Client: The site on Protein ApaG is largely a β-sheet surface, mixing greasy side chains with charges and exposed backbone groups. How does a minibinder cover the former while satisfying the latter?

Target: MINAPRVCVQIQSFYVESQSEPDEERFVFAYTVTVRNLGRHEVQLLGRYWLITNGNGRQTEVQGEGVVGEQPIIEPGGEFQYTSGAVMETPLGTMEGHYHMVDHQSKAFQVPIPVFRLAIPSLIH

Starting binder: EEEFKQLSPEEFEEEYKKLSPEDKESFDKIFEELKEQAKENGGSFSSRTLWSIARFILLFIIKKRQ

The predicted pose of the binder on its target:
């Protein structure tokens, strides 16, 4: 337990109204991810998996190496933060998934990305 | 999902200077829009968060023209 990786993921999402065209079924969102290393040793983010579900229930899977062109090494007590975007055909959808990481001994592990909503402001109370 | 390379401060400045006046106006509008949402969601936003948002917006505008 003491040497187990402890990594948490925090998400904040935004609707980009000025770049959206609802009449064309184009809804632009941004999301900021903060990946925090709460453990005692460095970890490295190697890849990502996303499951994206739109308001019609259609799902898209995204898998790739790194994030934002990087495979960051996150020091103990440190964090890595990035912002990316998603263009949806519906005003409501969700994203979820996991990161693929390695610890300081090159042992692979996954960090869940808790599901979060992408929604236009009128759908948020 | 879109993947945008995270720019260094120097790279950001170079790319920002290349924007047309219209694109700079778009950048400012989007940045203020997102900055207000970050505040309204009860989240603290830091200079680090603002920088990640700014980099995303710049690359979003650049990629949109392609």

Consultant: We can compare each mutant with the parent, meaning the best design so far. All structures and outcomes here are computed, not measured.

Client: What does Ile30Gln/Gln37Met do to binding?

Consultant: It is predicted to impair it greatly. In the parent, Ile30 rests on target Val16 and Gln19, while Gln37 covers target Phe14 and hydrogen-bonds to the target's Tyr15 backbone. Glutamine makes position 30 polar, and methionine cannot replace that bond. Either could matter, but the mutant cannot be placed reliably.

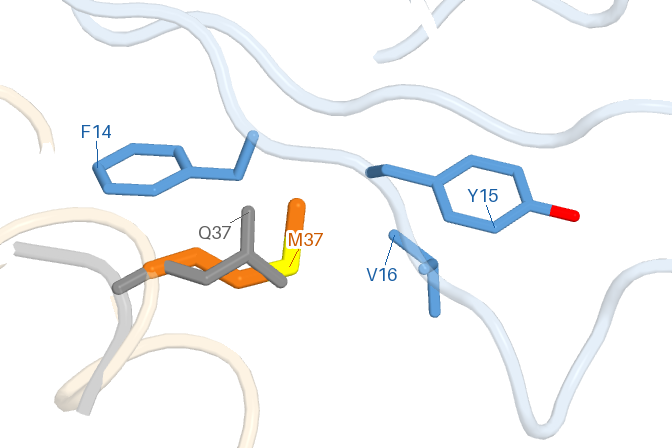
Gln37Met overlaid on the parent's pose near target Phe14 and Tyr15, with the old side chain gray, the new orange and target residues blue. Each close-up shows one of several predicted models, with close polar atoms joined by dashes; only those that persist from model to model count as bonds in the text.

Client: Is Gln6Lys/Phe60Met a better binder than the parent?

Consultant: No, it is modelled as poorer. Gln6, in the binder's opening loop, pairs backbones with target Val68 and contacts target Gln81 and Tyr82; lysine only touches target Glu70. In helix 3, Met60 keeps the phenylalanine's contact with target Gln19 but misses target Val28.

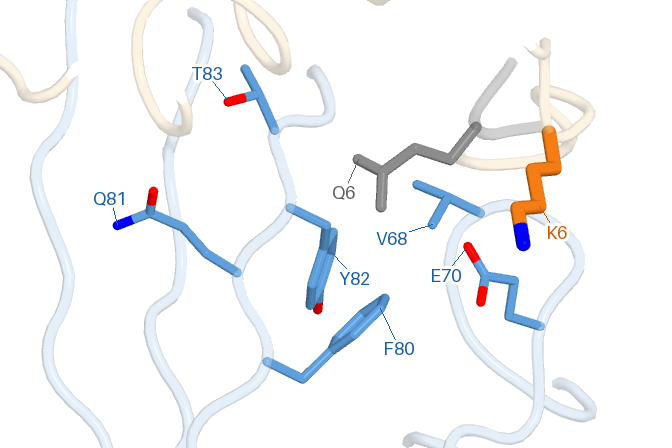
Gln6Lys near target Val68, Glu70, Gln81 and Tyr82.

Client: Tell me if Gln6Lys/Gln37Tyr compromises binding.

Consultant: Yes, predicted binding is severely compromised. Lys6 again loses the backbone pairing. Tyr37 still meets target Phe14 but lacks the bond to target Tyr15, and binder Ala38 leaves Phe14, perhaps displaced by the bulkier ring.

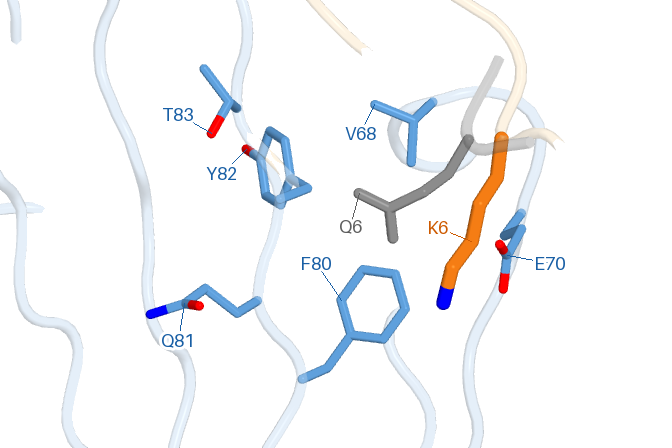
Gln6Lys beside target Val68, Glu70 and Phe80 through Thr83.

Client: Does Glu33Thr/Arg48Pro leave binding unchanged?

Consultant: No, computed binding drops sharply. Glu33 hydrogen-bonds to target Glu17 and Ser18, whereas the shorter threonine makes no lasting contact. Proline removes binder Arg48's salt bridge to target Glu79 and only grazes target Gln81.

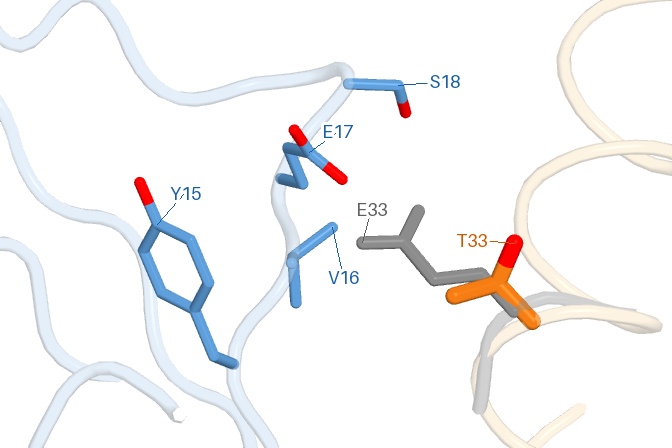
Glu33Thr near target Val16, Glu17 and Ser18.

Client: Weaker or stronger with Gln6Lys/Ser52Ile?

Consultant: Much weaker, by prediction, with no dependable pose. Ser52 sits against target Tyr82 and hydrogen-bonds to target Thr83. Isoleucine has no hydroxyl and may crowd the sheet, though Lys6 could also be responsible.

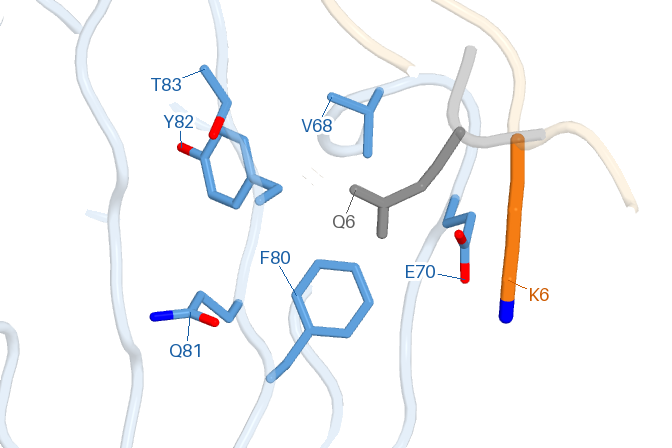
Gln6Lys with target Val68, Glu70, Tyr82 and Thr83.

Client: Could Phe45Leu/Lys64Gln weaken the interaction?

Consultant: Unlikely; it is expected to strengthen it, so this becomes the parent. Position 64 moves its hydrogen bond from target Gln19 to target Arg26, and a neutral amide may suit that arginine better than lysine does. Neither residue at binder position 45 steadily touches the target, but an indirect contribution is possible.

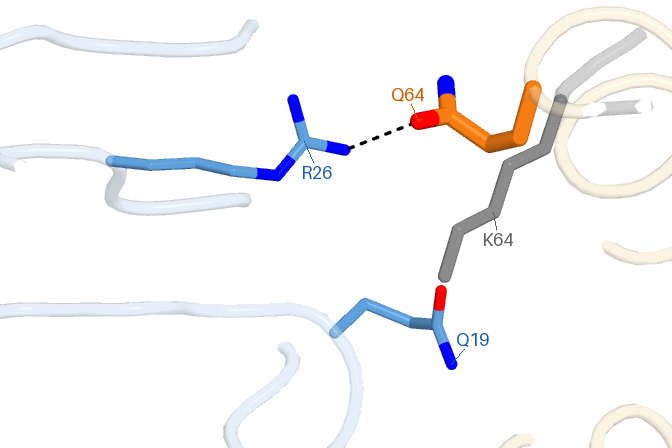
Lys64Gln near target Gln19 and Arg26.

Client: Briefly, Glu1Phe/Lys5Trp and binding?

Consultant: It impairs predicted binding. Glu1 forms a salt bridge with target Arg48 and a hydrogen bond with target Tyr31. Phenylalanine trades these for greasy contacts, including target Ile52 and Met95, while Trp5 settles on target Gly69, which lysine only brushes. Binder Glu2 also loses its backbone bonds to target Ser84 and Gly85. The added packing apparently cannot repay those losses.

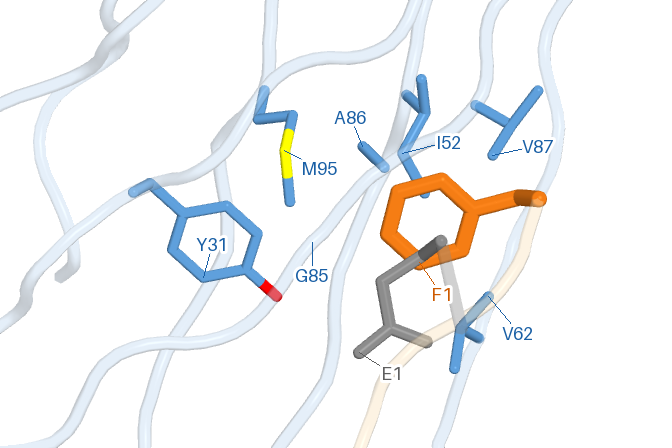
Glu1Phe, with the parent overlaid on the mutant's pose, near target Tyr31, Ile52, Val62 and Met95.

Client: Does Phe4Leu/Gln37Met bind better than the parent?

Consultant: No, it is modelled as far poorer. Position 4 only skims the target either way. Met37 keeps target Phe14 but gives up the bond to target Tyr15, and binder Glu1 loses its hold on target Tyr31, Arg48 and Trp50.

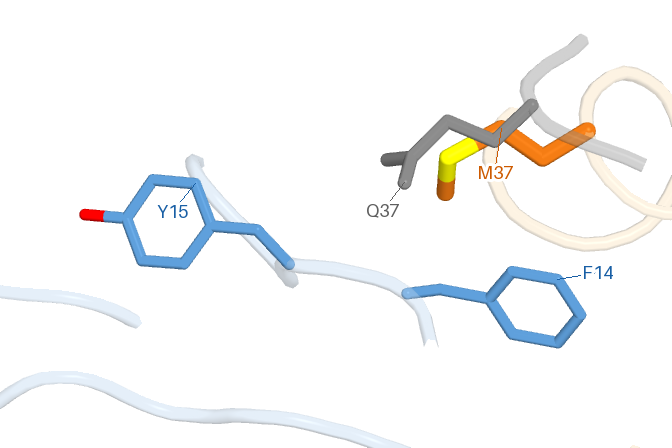
Gln37Met beside target Phe14 and Tyr15.

Client: Does Glu2Leu/Leu34Ile compromise binding?

Consultant: It doesn't; it strengthens predicted binding, and both changes carry forward. Leu2 keeps the backbone bonds to target Ser84 and Gly85 and adds packing against target Gly85 and Val87, a plausible home for a hydrophobic side chain. Ile34, like leucine, covers target Phe14, while binder Ile53 gains contact with target Thr83. Neither change can be credited alone.

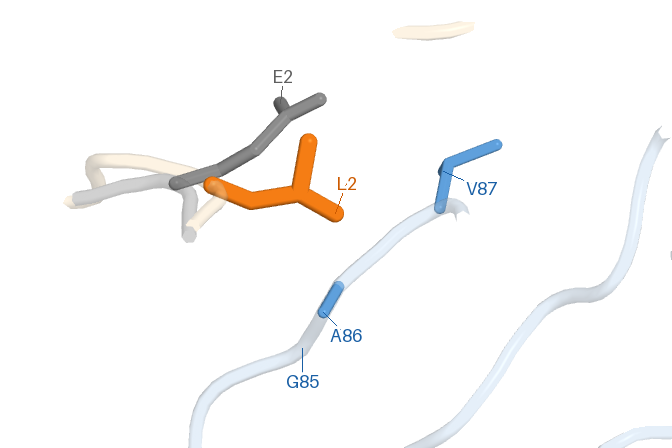
Glu2Leu near target Gly85, Ala86 and Val87.

Client: Is binding unchanged with Lys29Arg/Gln37Ile?

Consultant: No, computed binding goes down. Arg29 touches target Ser18 just as lysine does. Ile37 retains target Phe14 but loses both packing and the backbone bond at target Tyr15, again suggesting that the glutamine's amide matters.

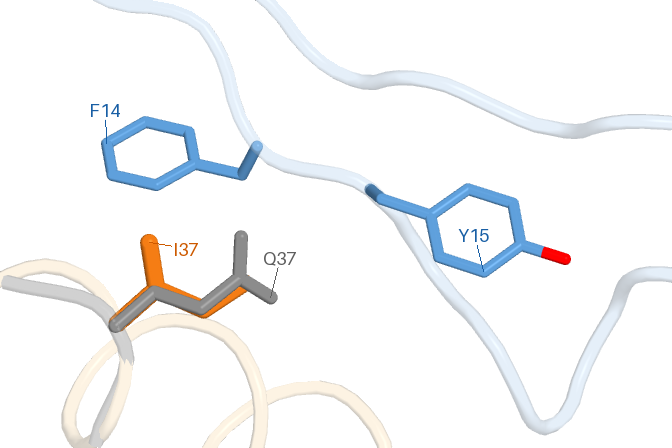
Gln37Ile beside target Phe14 and Tyr15.

Client: Weaker or stronger with Ile30His/Ser52Leu?

Consultant: Far weaker in the prediction, and its placement is uncertain. Histidine puts a polar ring where isoleucine meets target Val16. Leucine, like isoleucine earlier, replaces Ser52's small hydrogen-bonding side chain with bulk that may not fit.

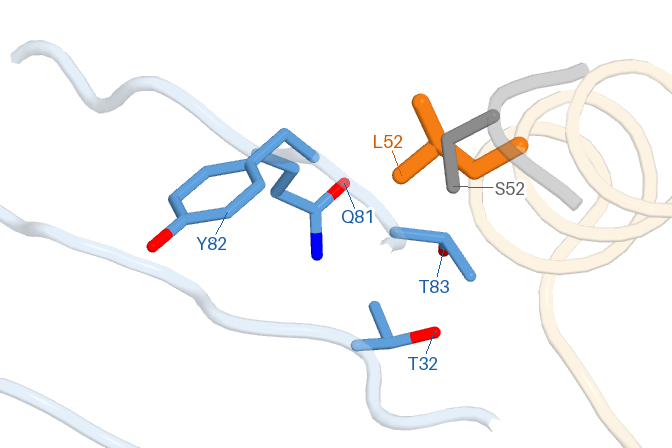
Ser52Leu near target Thr32, Gln81, Tyr82 and Thr83.

Client: Could Phe31Leu/Arg55Gln weaken the interaction?

Consultant: Unlikely; the prediction is stronger binding, making this the parent. Neither position holds a steady target contact, before or after. Elsewhere, binder Glu3 gains packing on target Arg48 and Val67 and a bond to the target's Val68 backbone, while Gln64 loses its bond to target Arg26. The contacts don't explain how these changes act.

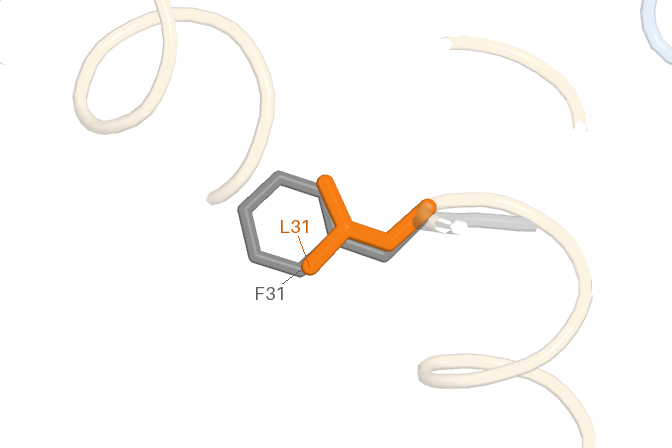
Phe31Leu, with no target residue close enough to draw.

Client: What does Ile34Val/Phe60Asp do to binding?

Consultant: It is predicted to impair it. Val34 still reaches target Phe14, but Asp60 loses target Val28 and scarcely meets target Gln19. A short, charged side chain is probably a poor substitute for the ring there.

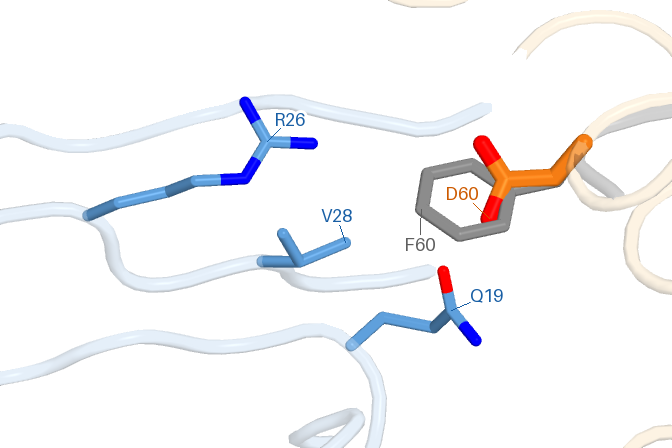
Phe60Asp near target Gln19, Arg26 and Val28.

Client: Is Gln6Ile/Phe56Thr a better binder than the parent?

Consultant: No, it is expected to be much poorer. Ile6 preserves the backbone pairing with target Val68 but loses this parent's hydrogen bond to target Glu70. Phe56 spans target Ala30, Thr83, Ser84 and Gly85; threonine covers only Thr83 and Ser84, despite bonding to the target backbone. Binder Glu3 also loses its recent gains.

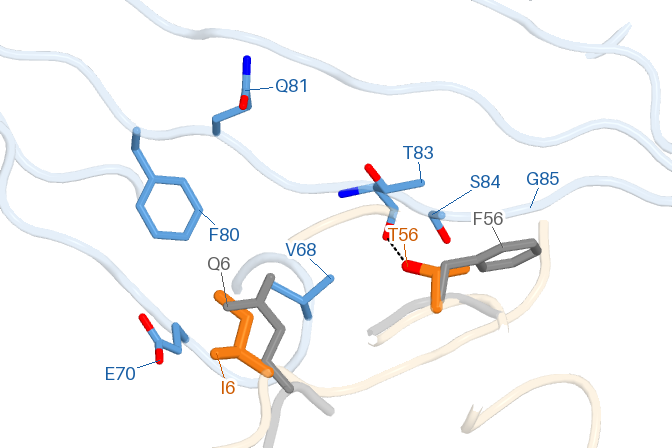
Gln6Ile/Phe56Thr near target Val68, Glu70 and Thr83 through Gly85.

Client: Tell me if Thr49Ser/Phe56Asp compromises binding.

Consultant: Yes, modelled binding suffers badly, and no trustworthy pose emerges. Thr49 packs against and hydrogen-bonds to target Gln81, which serine might partly mimic. Aspartate seems the likelier problem, since burying a charge in Phe56's uncharged site would be costly.

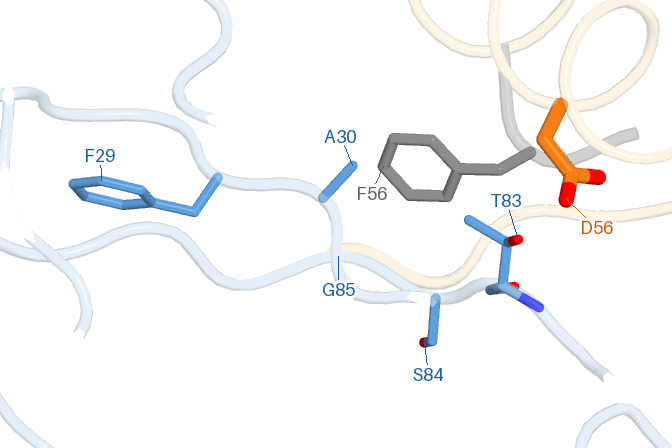
Phe56Asp near target Ala30, Thr83, Ser84 and Gly85.

Client: Does Ile30Glu/Glu33Asn leave binding unchanged?

Consultant: No, predicted binding falls. Glu30 stays on target Val16 and takes over Glu33's hydrogen bonds to target Glu17 and Ser18, but loses target Gln19, and Asn33 hardly reaches the target. One glutamate apparently cannot do the work of both original residues.

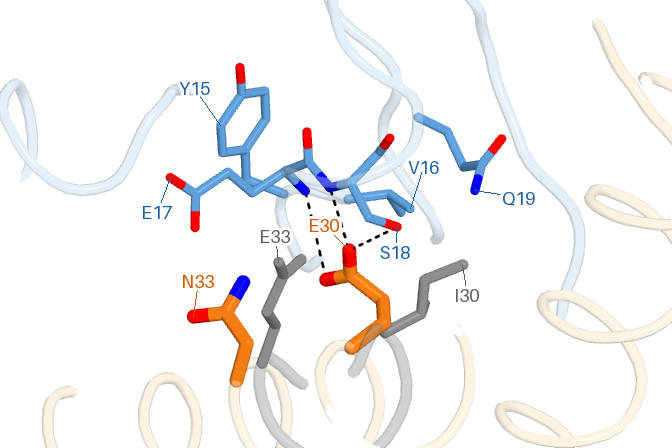
Ile30Glu/Glu33Asn beside target Tyr15 through Gln19.

Client: Which design comes out best overall?

Consultant: The one carrying Glu2Leu/Phe31Leu/Leu34Ile/Phe45Leu/Arg55Gln/Lys64Gln, predicted to bind far better than the start, with a confidently modelled interface.

Its sequence: ELEFKQLSPEEFEEEYKKLSPEDKESFDKILEEIKEQAKENGGSLSSRTLWSIAQFILLFIIKQRQ

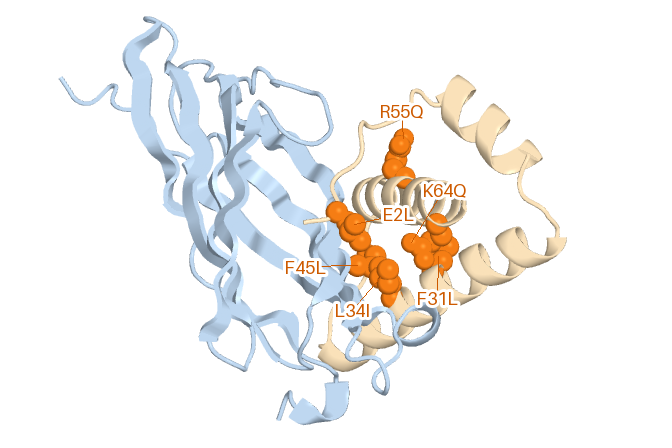
The final complex, with the target pale blue, the binder pale orange and side chains that differ from the start as orange spheres.

Client: What does this target want from a binder?

Consultant: The predictions favor hydrophobic cover bordered by hydrogen bonds to the target's backbone, though paired changes make each position's role an inference. That means aromatic rings at binder positions 56 and 60, and aliphatic side chains at 30, 34 and 53 over target Val16 and Phe14. Around them, they favor Gln37's amide, a small hydroxyl at 52, and Glu33, whose carboxylate suits the start of a short target helix. Thr49 and binder Arg48 engage target Gln81 and Glu79.

In the opening loop, they favor glutamates at 1 and 3 facing target Arg48, with Leu2 and Gln6 pairing with the target's backbone. They argue against small or charged replacements for the interface rings, polar residues at 30, bulk at 52, lysine at 6, and trading the hydrogen bonds at 1 or 37 for grease.